Client: Which surface of the target, the CRISPR-associated endoribonuclease Cas2 from Eubacteriales, does this 90-residue minibinder cover?
The target sequence is MRVIVFFDLPVLTESNRREYRTFRKFLIKSGFMMVQESVYCKLAQNSSVADIVVDNIKKNKPPEGLVQVLRVTEKQYNKMDFIVGEIIYVQ
The starting binder is NKLERLLRKATAYKRRVERGEVKGLDADGELTEEEEMVKSVKLQAANFYEQYLMLKAAGDEESAKNNYRAMLLFLSRPKVRAAVAIILAQ

Here is the predicted structure of the unmutated complex.
């Protein structure tokens, strides 16, 4: 299954931008990968692992903004349509 | 090939960070935007590849192929391509 994180964080002040970078770095260090700007995902082998992943995000929440987490099965994730996007890196 | 070299560098880098041999993204406030992007790309490429291998080991070929495709799409993004060029030059 996949754990998908969506975030929309303020970036007006220097403190806002620092918190934005801190949260993004936390996700990457935790094994997340960028799906698109401000949308990250991580593989969880089962529901128990996904629970731990979500709990870790809650413990590391940014001070302001919106953060949403969705879990989907691998079957549901595999149905994602790529309407626009080119693979340029072929070798 | 270039992709194989990138993934080798990325996975080696992630392991060094995990062992505490380098600071990774935790370097206190001294990373330039370019340095941060390069380190971020290495860690994310390693994350993609490790999860690809986990799906292969589980026998989930469709999910493994989809994860590999997602990795290639990530590596194809303009900002990411610039970082990949820097990584491969090292």

Consultant: The binder's second helix lies across the target from helix residue I28 to strand residues M33, M34 and L43. Its third helix runs past the target's N78 and F82 to the tail around I87. All structures and binding changes here are computed predictions, not measurements.

Client: Is the binder mutation R77->Q a gain or a loss for binding?

Consultant: A predicted loss. R77, in a binder loop, rests against the target's M34, whereas glutamine finds no lasting partner. Arginine's longer reach probably matters.

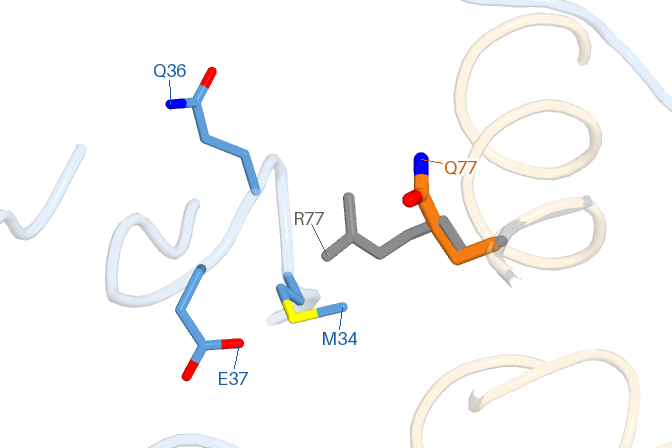
R77->Q near the target's M34, Q36 and E37, with the old side chain gray, the new one orange and target residues blue. Each close-up shows one of several predicted models, with close polar atoms joined by dashes; the text goes by what most predictions agree on, which may be fewer bonds.

Client: Is the N47->L variant the better binder?

Consultant: No, predicted worse. From the second helix, N47 hydrogen-bonds to the target backbone at I28 and F32. Leucine keeps the contact with the target's G31 and M33 but cannot form those bonds, likely leaving backbone groups unsatisfied.

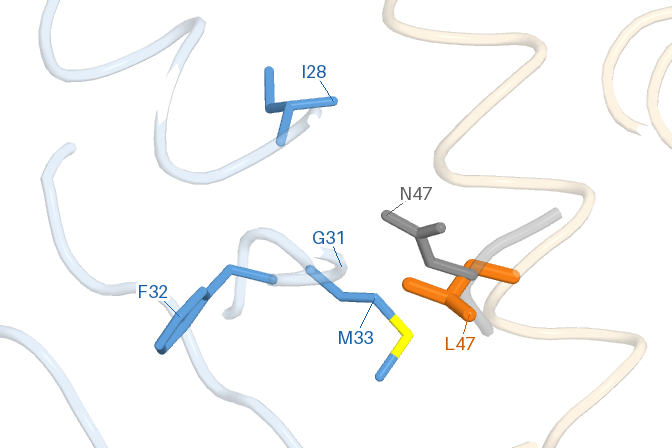
N47->L with the target's I28, G31, F32 and M33.

Client: Should I expect L73->N to boost binding?

Consultant: No, expect little change. L73, on the third helix, lies against the target's F82 and G85 through I87. Asparagine only grazes them, and the binder's R69, L72 and R81 lose contacts too. That lost packing doesn't explain the unchanged prediction.

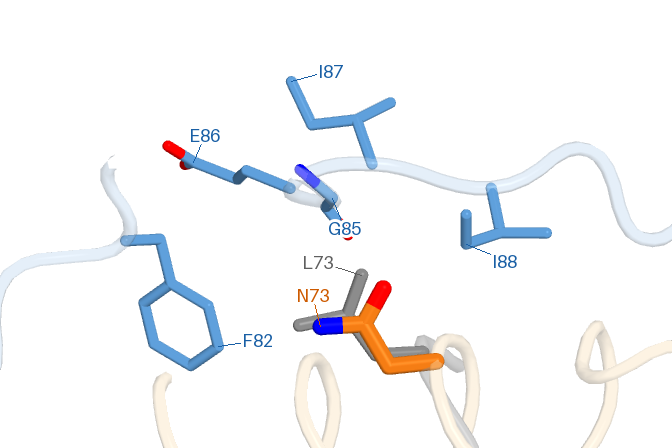
L73->N with the target's F82 and G85 through I88.

Client: Tighter or looser binding after Q44->Y?

Consultant: Looser, as modelled. Q44, on the second helix, touches the target's I28 and hydrogen-bonds to its M34 backbone. Tyrosine touches these and bonds to the target's Y40 instead, while the binder's E36 loses its salt bridge to the target's K25. The added bulk apparently doesn't repay the lost polar links.

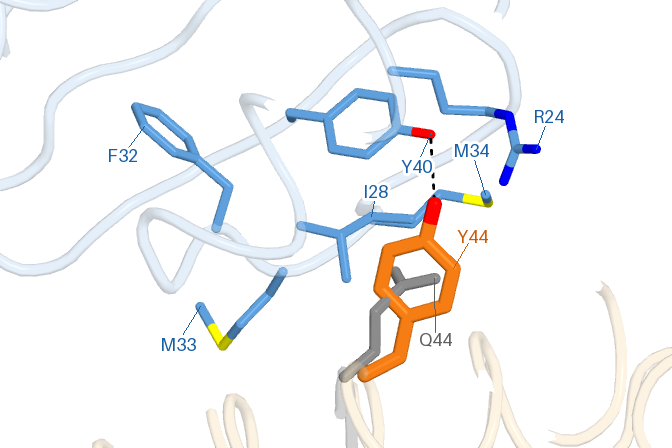
Q44->Y amid target residues including I28, M34 and Y40.

Client: If the binder carried L55->M, would binding get stronger?

Consultant: No, it is predicted to weaken. Either side chain meets the target's L43 from the second helix, but the binder's N67 loses its hydrogen bond to the target's R2. Branched leucine may hold this region steadier than flexible methionine.

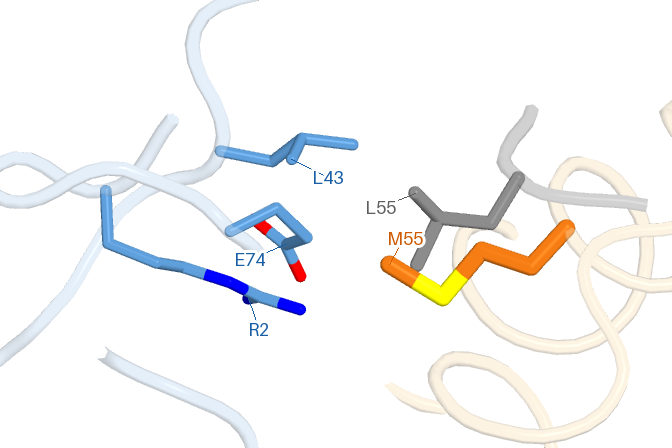
L55->M with the target's R2, L43 and E74.

Client: Is L75->A a gain or a loss?

Consultant: Seemingly a wash, going by the prediction. L75, on the third helix, only brushes the target's Y89, while alanine settles against it. Binding doesn't appear to need a large side chain here.

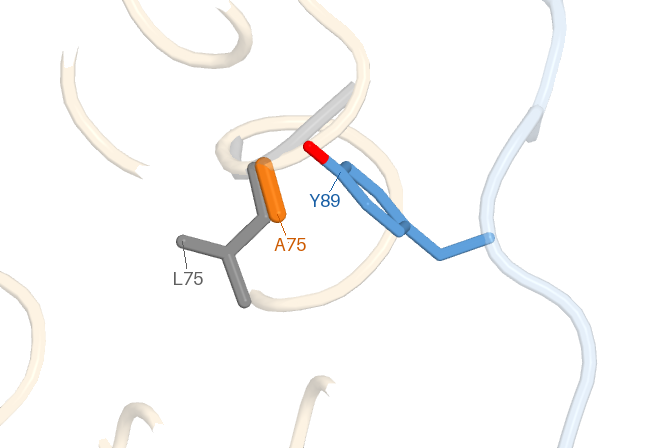
L75->A beside the target's Y89.

Client: Is the E62->K variant the better binder?

Consultant: No, predicted comparable. Glutamate and lysine both lean on the target's N78 from the third helix. With a neutral partner and no salt bridge at stake, charge seems to matter little.

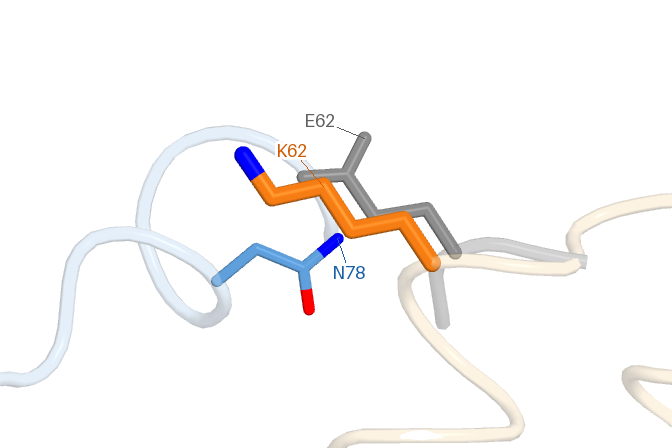
E62->K beside the target's N78.

Client: Should I expect F48->L to boost binding?

Consultant: No, expect a steep decline. F48, on the second helix, sits against the target's M33. Leucine does too, but the binder's N47 and Q51 both lose touch with that methionine. Aromatic rings pair well with methionine's sulfur, and this ring may also organize its neighbors.

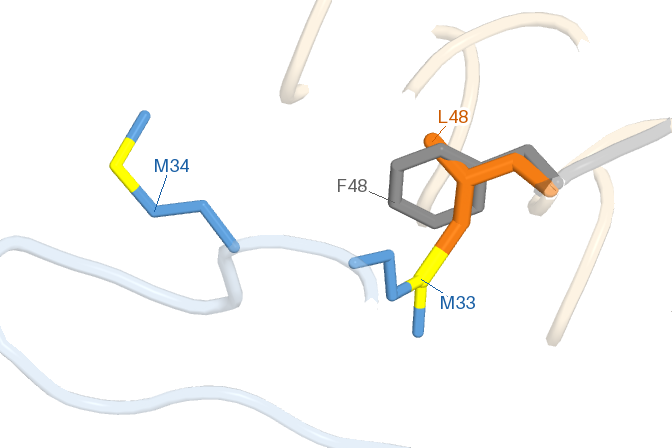
F48->L with the target's M33 and M34.

Client: Tighter or looser after S63->H?

Consultant: Much looser, as computed. S63, on the third helix, hydrogen-bonds to the target's N78. Histidine presses against the target's E74 and N78 without that bond, and the binder's Q51 loses its bonds to the target backbone at G31 and L43. The ring probably crowds a tight spot, shifting the second helix.

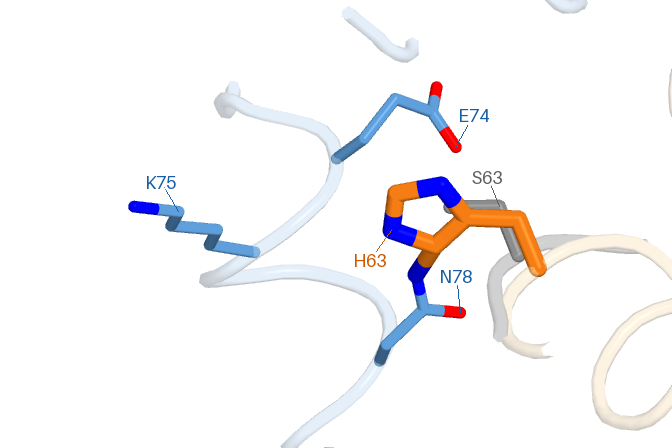
S63->H with the target's E74, K75 and N78.

Client: Would S63->G make binding stronger?

Consultant: No, it is predicted to weaken. Glycine hardly reaches the target's N78, and the bond from the binder's N67 to the target's R2 goes too. Smallness alone isn't enough, then: both replacements lose serine's hydrogen bond, suggesting its hydroxyl matters.

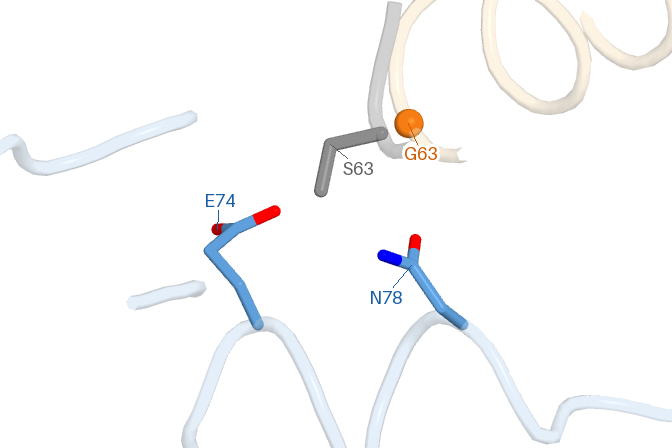
S63->G with the target's E74 and N78.

Client: Is K42->Q a gain or a loss?

Consultant: Neither, by the prediction. This second-helix position has no persistent target contact with either side chain. The salt bridge from the binder's E36 to the target's K25 disappears, at no evident cost.

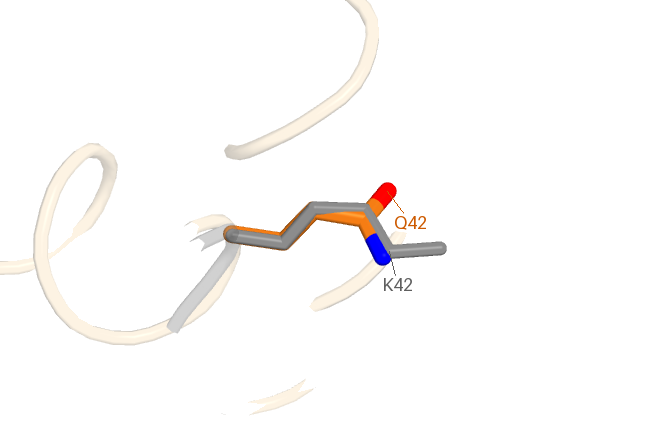
K42->Q, with no target residue close enough to be drawn.

Client: Is the D26->E variant the better binder?

Consultant: Yes, predicted better, so it becomes the current lead. D26, in the loop before the second helix, forms a salt bridge with the target's K29. The longer glutamate gives that up for a backbone hydrogen bond with the target's K25. The binder's D28 also gains a salt bridge to the target's R21, while its E36 loses one to R24. The acidic loop may sit better along this basic helix, though no single contact clearly explains the gain.

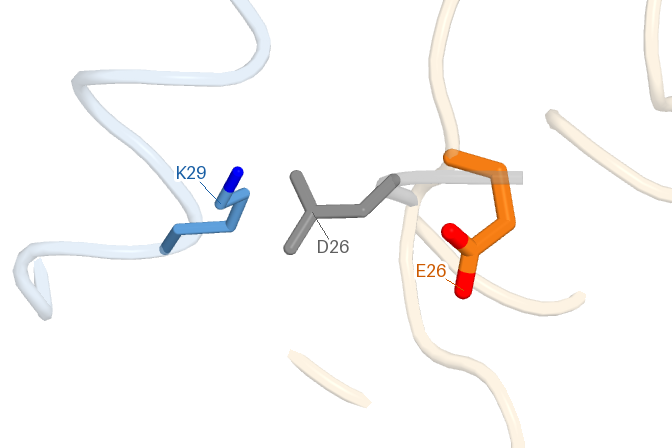
D26->E beside the target's K29.

Client: On that lead, should I expect N47->Q to boost binding?

Consultant: No, expect a large decline. Glutamine still touches the target's G31 and M33 but, like leucine, loses the backbone bonds to I28 and F32. The binder's Q51 loses its backbone bonds as well. The site seems to need an amide at exactly asparagine's reach.

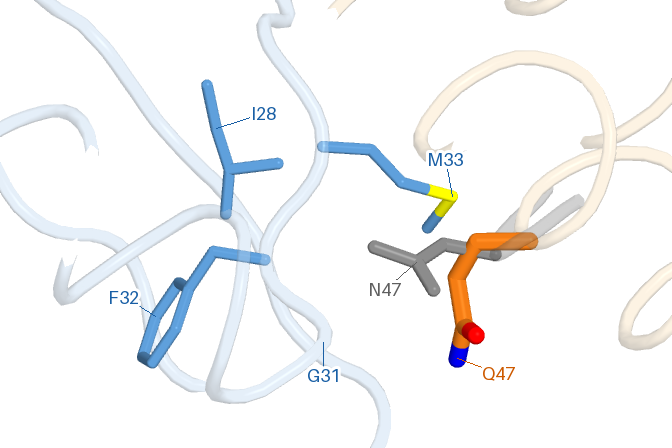
N47->Q with the target's I28, G31, F32 and M33.

Client: Tighter or looser after M54->H?

Consultant: Looser, in the model. Both side chains meet the target's L43 and Q45 from the second helix, so the contacts don't explain it. A rigid, polar ring may suit L43 less well than pliable methionine.

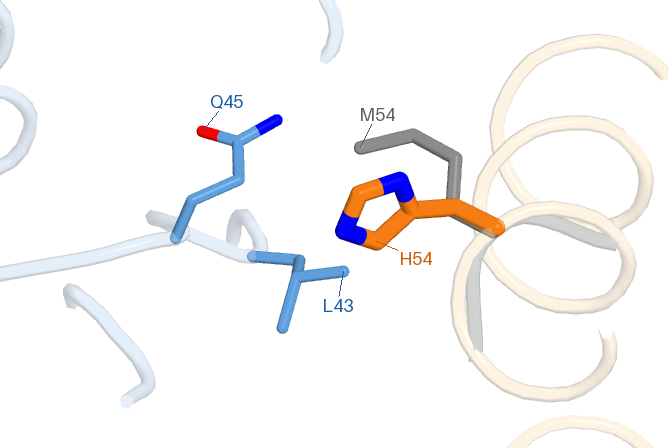
M54->H with the target's L43 and Q45.

Client: Would L3->H make binding stronger?

Consultant: No, predicted binding stays about the same. In the current lead, L3 on the first helix just skims the target's V90. Histidine rests on the target's Y89 instead, but this peripheral contact appears to add little.

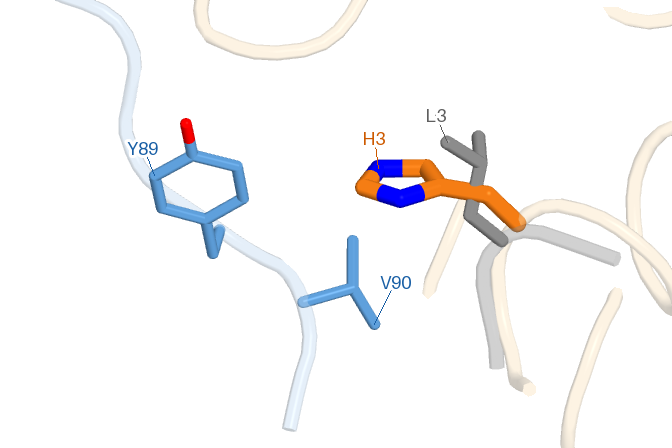
L3->H with the target's Y89 and V90.

Client: Is L73->M a gain or a loss?

Consultant: A predicted wash. Methionine covers the target's F82, G85 and I87 just as leucine does. With asparagine also tolerated, this position looks permissive.

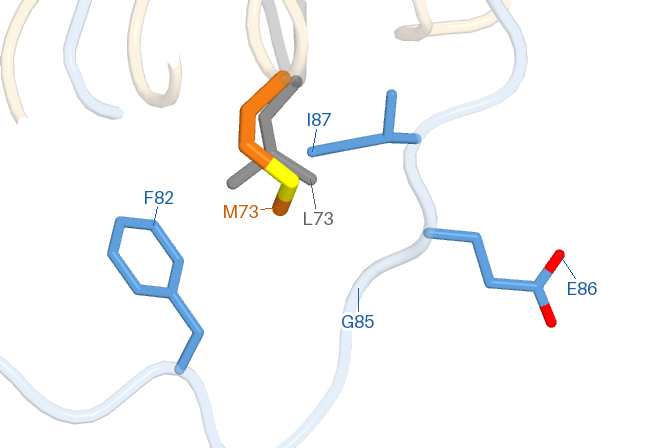
L73->M with the target's F82, G85, E86 and I87.

Client: Is the N67->R variant the better binder?

Consultant: No, predicted far worse. N67, on the third helix, hydrogen-bonds to the target's R2. With arginine the complex has no reliable modelled arrangement, so its contacts are unknown. A bulky positive side chain facing another arginine plausibly brings crowding and repulsion.

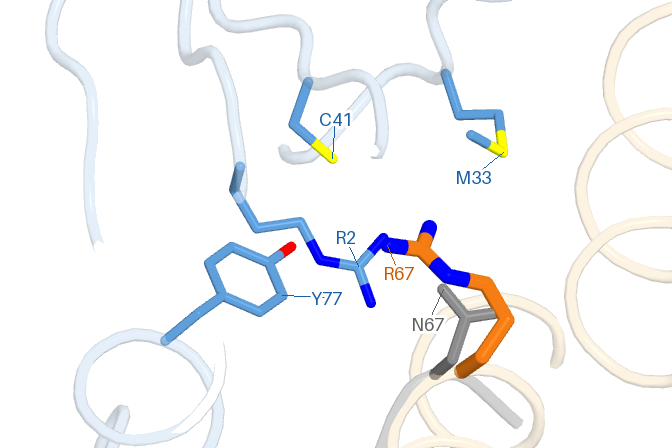
N67->R with the target's R2, M33, C41 and Y77.

Client: Should I expect A70->Q to boost binding?

Consultant: Yes, a boost is predicted, and this becomes the current lead. A70, on the third helix, makes no sustained target contact. Glutamine reaches the target's Y77 and F82, lying against both and hydrogen-bonding to Y77. It seems to fill unused space, outweighing the bond lost between the binder's N66 and the target's N78.

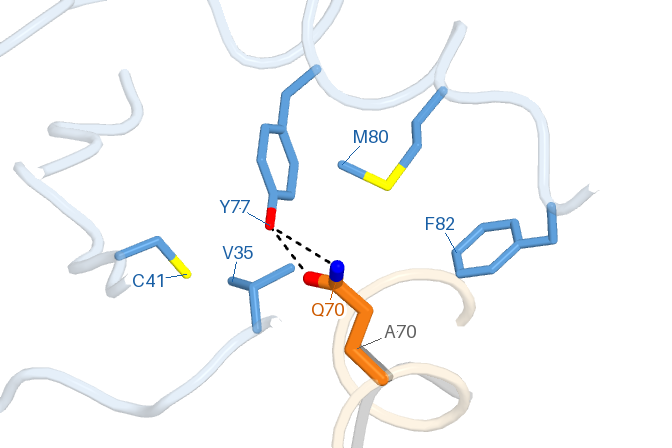
A70->Q amid target residues including Y77, M80 and F82.

Client: Which design comes out best overall?

Consultant: The one carrying D26->E and A70->Q. It is predicted to bind far better than the start, with a confidently modelled interface.
Its sequence is NKLERLLRKATAYKRRVERGEVKGLEADGELTEEEEMVKSVKLQAANFYEQYLMLKAAGDEESAKNNYRQMLLFLSRPKVRAAVAIILAQ

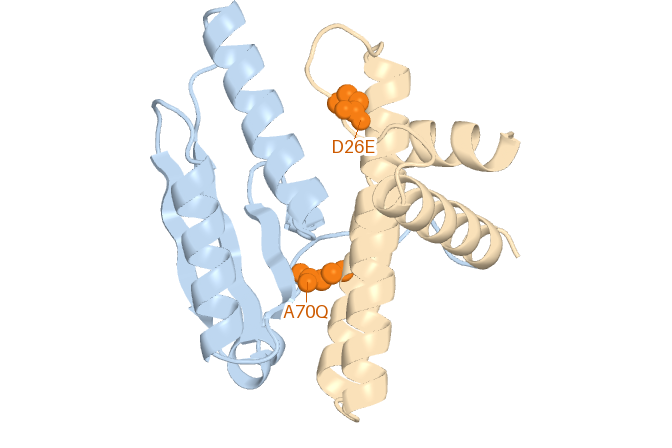
The final complex, with the target pale blue, the binder pale orange and side chains changed from the start as orange spheres.

Client: So what does this target want from a binder?

Consultant: The predictions favor precisely sized polar groups around a hydrophobic center. On the binder's second helix, that means Q44 and N47 bonding to the target backbone, aromatic F48 on the target's M33, and nonpolar M54 and L55 on its L43. Binder Q51 also bonds to the backbone, though no variant tests it directly.

On the third helix, they favor small S63 for the target's N78, neutral N67 for its R2, and Q70 reaching its Y77 and F82. In the binder's loops, they favor E26 along the target's basic helix and long R77 over its M34. Binder positions 3, 42, 62, 73 and 75 tolerate the changes tried.

They argue against trading backbone hydrogen bonds for bulk, lengthening N47, removing the ring of F48, enlarging S63 or stripping its hydroxyl, and placing a large positive side chain opposite the target's R2.